Q: What is the target, and where is its site?

A: It is a DNA (cytosine-5-)-methyltransferase from Pseudomonadota, possibly just one domain of it. The site spans a helix near its N-terminus, a second helix and the face of several strands.

Q: The target sequence is: MKNKIQNQLDNIVTLNNEKFTFIDLFAGIGGFRIAMENVGGRCVFSSEWDDKARQTYQVNFNDIPYGDITLKETKAAIPSKFDVLTAGFPCQPFSIAGVSKKKSLGRETGFLDKAQGTLFFDVAEIIGKHRPKIFLLENVKNLVSHDKGNTFKVIKGTLEELDYQIFYHVMNEKYYVHQNRERIFIVGFDIQY

The starting design, a 63-residue minibinder that meets the site with two helices, is: SREERERELERSFREFQERLDILLEMAEEAEEKGDIERVQQVWAVIFLEAFSMYDPIVEFRRQ

A model of the two together, with the target as the first chain:
């Protein structure tokens, strides 16, 4: 298996043909965008609120990312349809005791209303509304261990309630330092498609 | 048959998880070495692998 993957890596070529569209949330300097453009992706929306990262992104792509994805007007700027969502956000553990589902008669805000300031729930709202075929959530540090695993259970359950098939990979960075640090990557596929 | 398509999808999901595990470890190793080009190549392969999953997903949903 590693030999086949290494062969794929050695033979990657930049594709000129557009094959899918994607959005690039918490884009940083655009690492995901480079990879996706190499395989035929076209970026139709990006966001990043760090000024230095935004400046670098503009230099690299001649594109200015939108700023704060938690704002209603920023979410309104997201194209209605696209194939792939990526979000490389810093994981801030959150207490599920402070997160509650909120339902109002005649309102469609659901369980995400109480997630202000918790970037995952802003991303989950976007996923639920736009239904990308594929999403990738990267660099979610310490998520699996947080709150005895309850935080990850909520995140995984939220995405599965949106009818996505979830794959994840937990990485322990202790190989280079004498401490237990974990990162998690989550890939989701829309099984309604 | 639907049962055959279901088994094929489940196999495809298991194979994807195995590939994802390997690719993400390779990306982490490349990142720790500062090999930015390798990191980008690995992410490109990850996205190719993810998109290839839609062949079996679509086939499973076919009526």
């Amino acid at each position: 298996m590693k030999n086949k993957i290494q062969n794929q890596l050695d033979n990657i070529v930049t594709l000129n043909n557009e094959k899918f569209t994607f959005i690039d949330l918490f884009a940083g300097i655009g690492g995901f965008r480079i990879a996706m453009e190499n395989v035929g992706g076209r970026c139709v929306f990006s966001s990043e609120w760090d000024d230095k990262a935004r400046q670098t992104y503009q230099v690299n792509f001649n594109d200015i990312p939108y700023g704060d994805i938690t704002l209603k007007e920023t979410k309104a700027a997201i194209p209605s349809k696209f194939d792939v969502l990526t979000a490389g956000f810093p994981c801030q553990p959150f207490s599920i005791a402070g997160v509650s589902k909120k339902k109002s008669l005649g309102r469609e805000t659901g369980f995400l209303d109480k997630a202000q300031g918790t970037l995952f729930f802003d991303v989950a709202e976007i996923i639920g509304k736009h239904r990308p075929k594929i999403f990738l959530l990267e660099n979610v540090k310490n998520l699996v261990s947080h709150d005895k695993g309850n935080t990850f259970k909520v995140i995984k359950g939220t995405l599965e309630e949106l009818d996505y098939q979830i794959f994840y990979h937990v990485m322990n960075e202790k190989y280079y330092v004498h401490q237990n640090r974990e990162r998690i990557f989550i890939v989701g596929f829309d099984i309604q498609y | 048959s639907r049962e055959e398509r279901e088994r094929e999808l489940e196999r495809s999901f298991r194979e994807f998880q195995e590939r994802l595990d390997i690719l993400l470890e390779m990306a982490e190793e490349a990142e720790e070495k500062g090999d930015i080009e390798r990191v980008q190549q690995v992410w490109a392969v990850i996205f190719l692998e993810a998109f290839s999953m839609y062949d079996p997903i679509v086939e499973f949903r076919r009526q």

How are substitutions judged?

A: Each design is compared with the reference, the best one so far. All structures and binding outcomes here are computational estimates, and none has been measured.

Q: Binder Phe13 rests on target Gln165 and Phe167, while binder Gln17 touches Phe167 and hydrogen-bonds to the Tyr168 backbone. Would Phe13Trp with Gln17Glu change binding?

A: Yes, predicted binding is far weaker, and the starting design remains the reference. No reliable pose emerges. The larger ring may not fit, or glutamate may fail as a hydrogen-bond donor, but the pair cannot be separated.

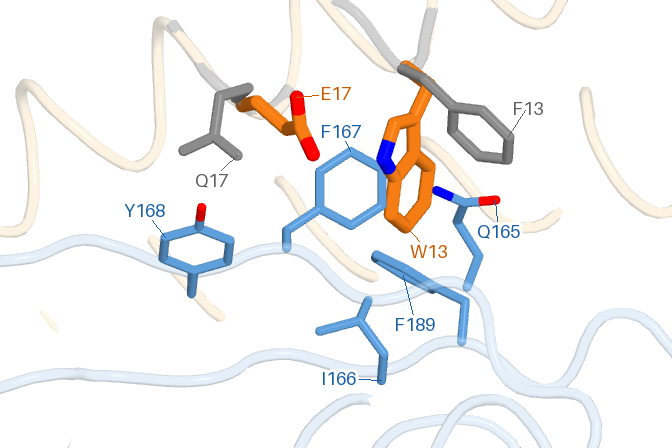
Phe13Trp and Gln17Glu are overlaid on the earlier pose near target Gln165, Phe167 and Tyr168, with old side chains gray, new ones orange and target residues blue. These views use one predicted model apiece and draw its polar contacts as dashes; the text counts only contacts that most of the models share.

Q: Binder Val45 sits against target Gln8, Leu9 and Ile12. What is the consequence of Val45Ile for engagement?

A: Much weaker engagement is predicted, so it is dropped. The binder cannot be placed with confidence, which suggests there is no room against this helix for even one more carbon.

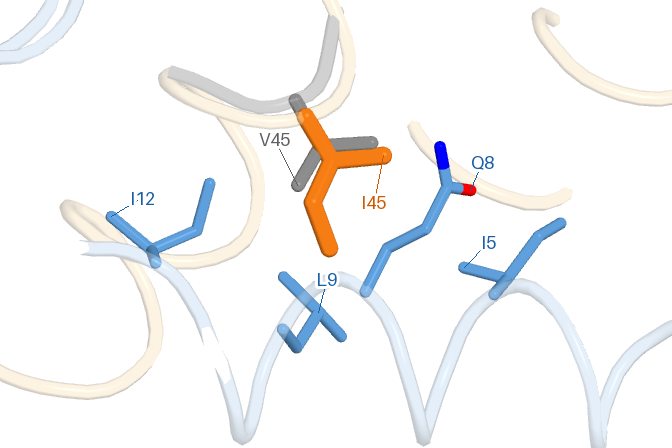
Val45Ile is overlaid on the earlier pose beside target Gln8, Leu9 and Ile12.

Q: Binder Trp43 lies against target Phe32, Leu136 and Phe185. Does Trp43Arg make a stronger binder, a weaker one, or neither?

A: A far stronger one, by prediction, and it becomes the reference. Arg43 touches target Phe32 and Ala35 and forms a salt bridge with Glu138. Its long chain probably keeps some nonpolar contact while reaching a charge that tryptophan cannot balance.

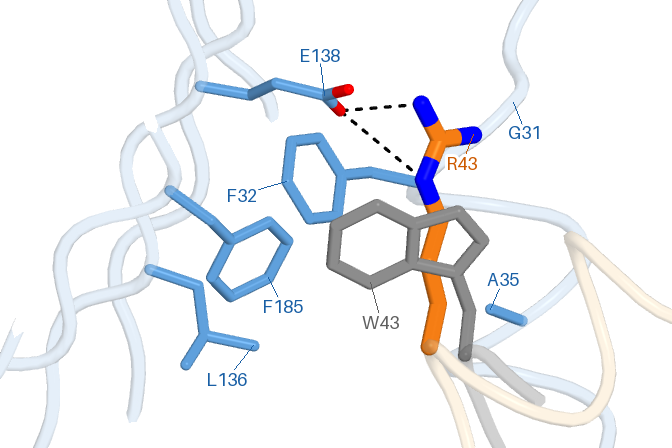
Trp43Arg is shown with target Phe32, Ala35, Leu136, Glu138 and Phe185.

Q: Binder Phe51 now touches target Ile134. What would you anticipate from Phe51Arg?

A: A predicted improvement, making this the reference, with Arg43 retained. Arg51 leaves Ile134 and hydrogen-bonds to the backbone of target Glu18. A polar tip may suit this loop at the site's edge better than a ring with little to rest on.

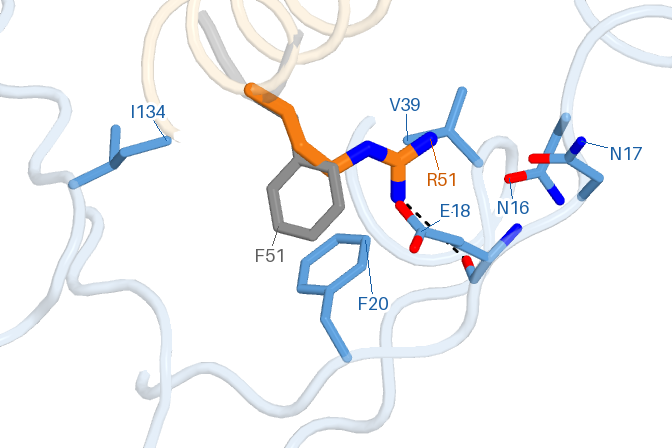
Phe51Arg is shown with target Glu18, Phe20 and Ile134.

Q: Binder Arg62 has no lasting contact with the target. What happens to binding with Arg62Lys?

A: Predicted binding stays level, and Arg62 is kept. Lysine finds no lasting partner either and preserves the charge, which probably explains why little changes.

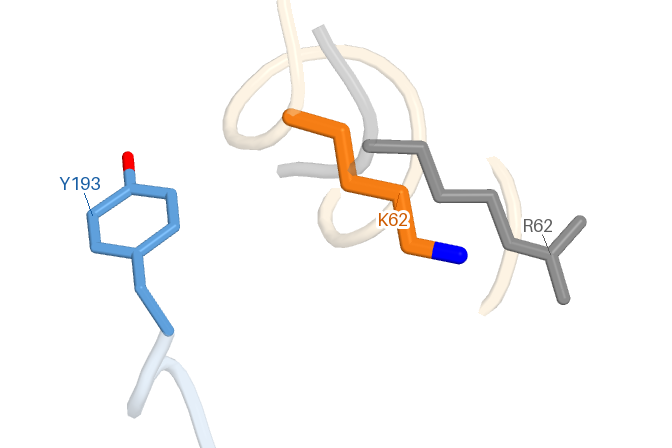
Arg62Lys is shown near target Tyr193.

Q: Binder Met26 leans on target Lys2 and Leu9. What does Met26Ala do to affinity?

A: It leaves predicted affinity about the same, and the reference stands. Ala26 only grazes target Leu9, so the methionine's contacts seem to contribute little.

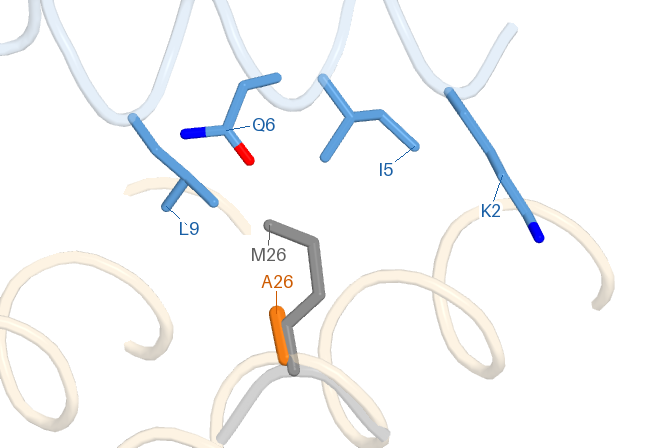
Met26Ala is shown with target Lys2, Ile5 and Leu9.

Q: Binder Arg38 touches target Leu9 and forms a salt bridge with Asp10, while binder Gln40 meets target Gly31 and Ile34. Would Arg38Asn with Gln40Gly bind any differently?

A: Yes, more weakly in the prediction, so neither is kept. Asn38 has no stable contact, Gly40 just brushes target Ala35, and binder Glu49 loses its hydrogen bond to target Gln8. The lost salt bridge, reduced packing or glycine's tendency to loosen helices could each contribute.

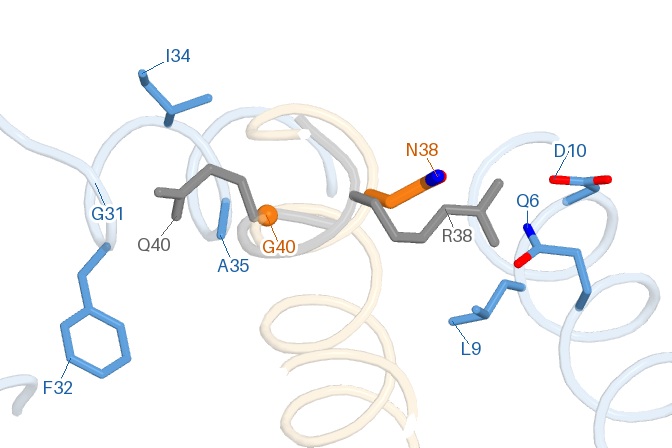
Arg38Asn and Gln40Gly are shown with target Leu9, Asp10, Gly31, Ile34 and Ala35.

Q: Binder Glu28 contacts target Met171, and binder Leu48 contacts target Val39. What follows for engagement from Glu28Asp with Leu48Phe?

A: Weaker engagement is expected, and the pair is set aside. Asp28 only skims target Asn172, Lys174 and Arg183, while Phe48 lies against target Leu15 and Asn16 in place of Val39. Either the shorter acid or the bulkier ring could be responsible.

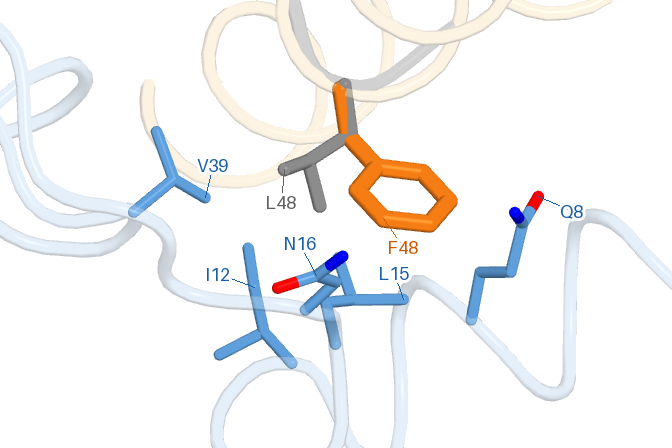
Leu48Phe is shown with target Leu15, Asn16 and Val39.

Q: Binder Phe47 sits among target Phe20, Met36, Val39 and Val84. Where does Phe47Gln fall: stronger, weaker or unchanged?

A: Far weaker by prediction, leaving the reference in place. There is no trustworthy pose. The pocket is hydrophobic, and a polar amide would probably underfill it while finding few hydrogen-bond partners.

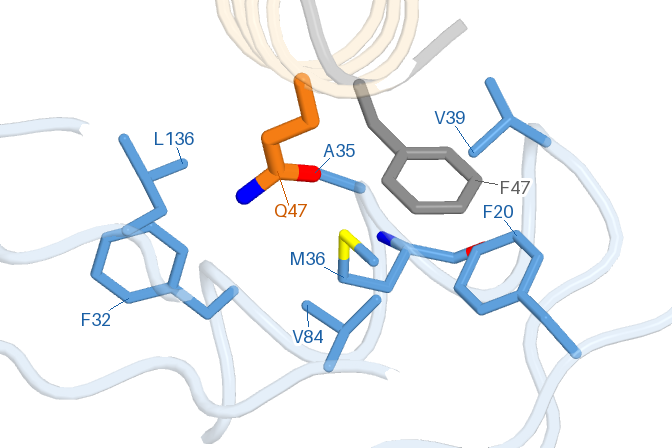
Phe47Gln is shown with target Phe20, Met36, Val39 and Val84.

Q: Binder Ala44 nestles against target Ile12, Ala35 and Val39. What would you expect of Ala44Asn?

A: A decline in predicted binding, so alanine stays. Asn44 still meets Ala35 and Val39 but loses Ile12. A larger, polar group probably fits poorly in this close, nonpolar space.

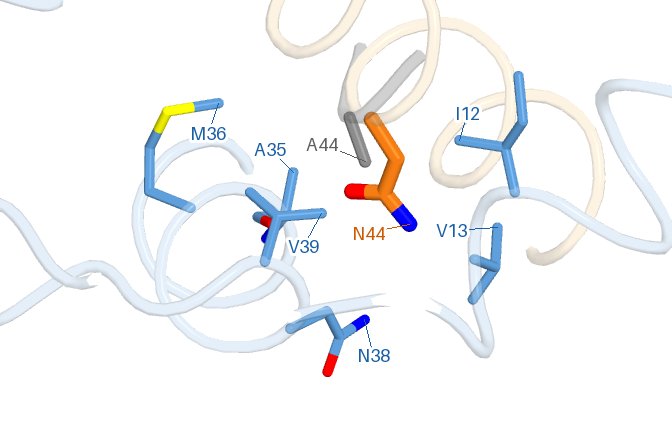
Ala44Asn is shown with target Ile12, Ala35 and Val39.

Q: Binder Gln41 makes only glancing contact with target Leu9 and Ile12. How does binding respond to Gln41Leu?

A: It is predicted to hold steady, and the substitution is not adopted. Leu41 settles against Ile12, but binder Arg38 loses its contact with target Leu9, so gain and loss may cancel.

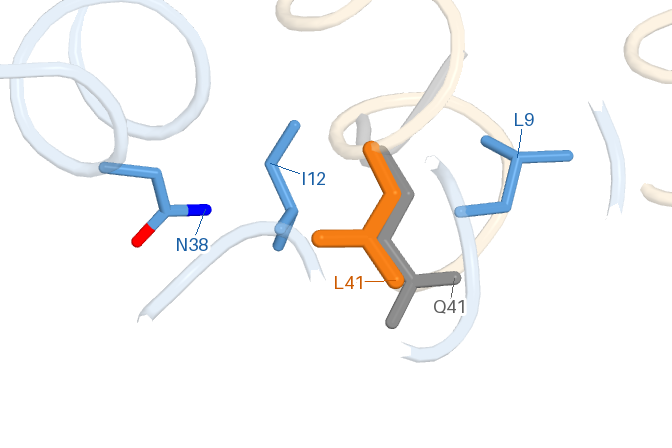
Gln41Leu is shown with target Leu9, Ile12 and Asn38.

Q: Binder Met26 still touches target Lys2 and Leu9. What does Met26Leu do to affinity?

A: Computed affinity hardly moves, so methionine remains. Leu26 keeps only the contact with Lys2. As with alanine, giving up some packing here appears to cost little.

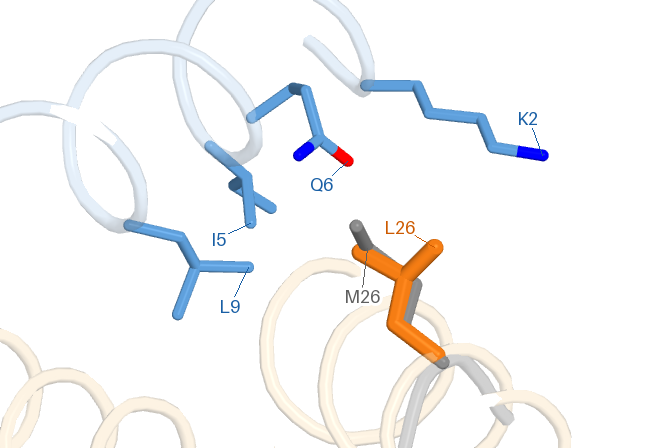
Met26Leu is shown with target Lys2, Ile5 and Leu9.

Q: Binder Glu18 touches target Met1. Binder Arg61 lies along target Ile191, Gln192 and Tyr193, hydrogen-bonding to the backbone of Asp190 and Gln192. Would Glu18Gln with Arg61Leu alter binding?

A: No, predicted binding is essentially the same, and the reference holds. Gln18 still meets Met1. Leu61 rests on Ile191 and Tyr193, and its backbone hydrogen-bonds to Tyr193. These contacts may make up for the arginine's, though opposing effects of the two substitutions are also possible.

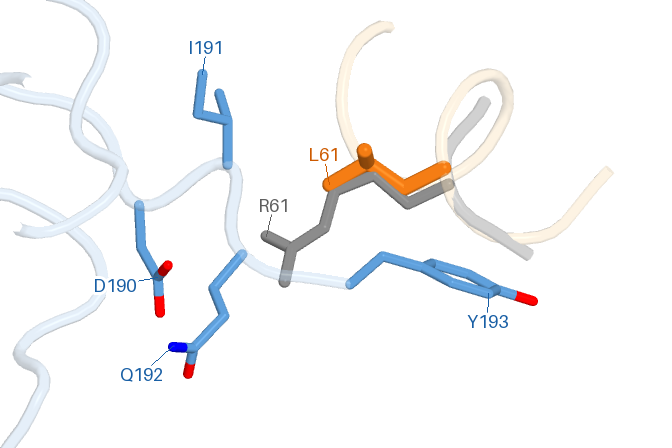
Arg61Leu is shown with target Asp190, Ile191, Gln192 and Tyr193.

Q: With binder Met26 against target Lys2 and Leu9, what does Met26Ile mean for engagement?

A: No real change is predicted, and it is not carried forward. Ile26 keeps target Leu9 and lets go of Lys2. Alanine, leucine and isoleucine all fare like methionine, suggesting that size and branching matter little here.

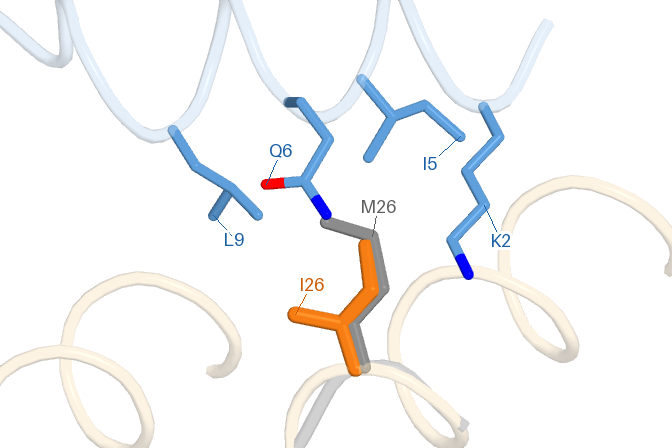
Met26Ile is shown with target Lys2, Ile5 and Leu9.

Q: Binder Asp21 touches target His169 and hydrogen-bonds to it. Is Asp21Leu a stronger binder, a weaker one, or no different?

A: A weaker one in the prediction, so aspartate stays. Leu21 still touches His169 but cannot hydrogen-bond with its side chain, and binder Gln17 and Leu20 lose their contacts with target Tyr168. The polar pairing probably helps hold this helix in position.

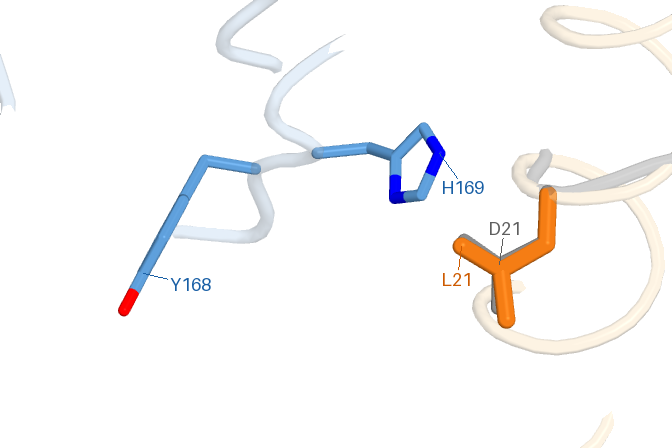
Asp21Leu is shown with target Tyr168 and His169.

Q: Binder Leu9 has no persistent target contact, and binder Leu24 lies on target His169, Met171 and Phe185. What would you anticipate from Leu9Tyr with Leu24Phe?

A: An improvement is predicted, and this becomes the reference. Tyr9 also stays clear of the target, while Phe24 meets His169 and Phe185 but no longer Met171. Binder Glu25 gains contact with target His169, and binder Glu31 with target Arg183. Packing among aromatic rings is a plausible reason, but neither substitution appears alone, so the credit belongs to the pair.

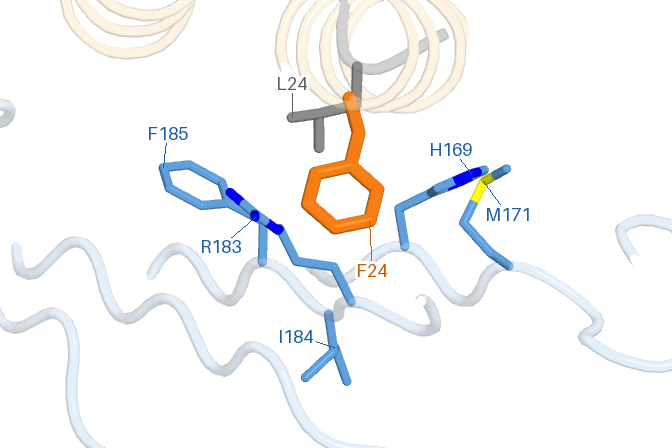
Leu24Phe is shown with target His169, Met171, Arg183 and Phe185.

Q: Which design is best overall?

A: The one carrying Leu9Tyr, Leu24Phe, Trp43Arg and Phe51Arg. It is predicted to bind far better than the start, with a confidently modelled interface.

Its sequence is: SREEREREYERSFREFQERLDILFEMAEEAEEKGDIERVQQVRAVIFLEARSMYDPIVEFRRQ

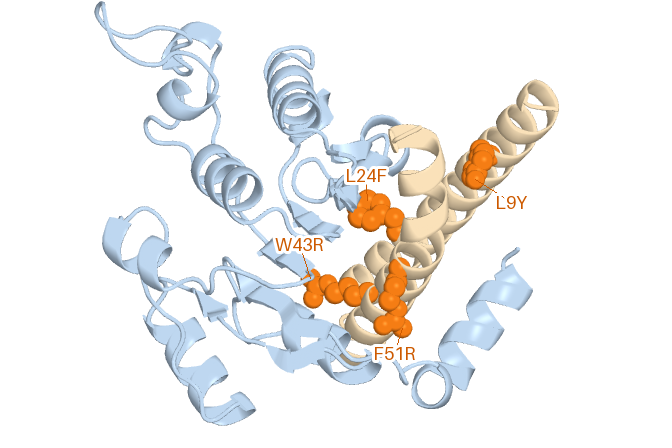
The final complex shows the target in pale blue, the binder in pale orange and side chains that differ from the start as orange spheres.

Q: What does this target want from a binder?

A: On the binder's second helix, the predictions favor a hydrophobic core with charged side chains beside it. Phe47 fills the pocket around target Phe20, Met36, Val39 and Val84, while compact, nonpolar Ala44 and Val45 fit against the target's helices. Arginine is favored at binder position 43, reaching target Glu138, and at 51, reaching target Glu18.

On the first helix, they favor Asp21 as a hydrogen-bond partner for target His169, amid nonpolar packing: binder Phe13, Phe16 and Leu20 cover target Phe167, and binder Phe24 meets target Phe185. Phe24 has support only in combination with Tyr9. Binder positions 26, 41 and 62 tolerate the substitutions tried, as do 18 and 61 together.

The predictions argue against a polar amide at binder position 44 or 47, extra bulk at 45 and leucine at 21. They also disfavor Phe13Trp with Gln17Glu, Arg38Asn with Gln40Gly, and Glu28Asp with Leu48Phe, although which member of each pair matters is unknown.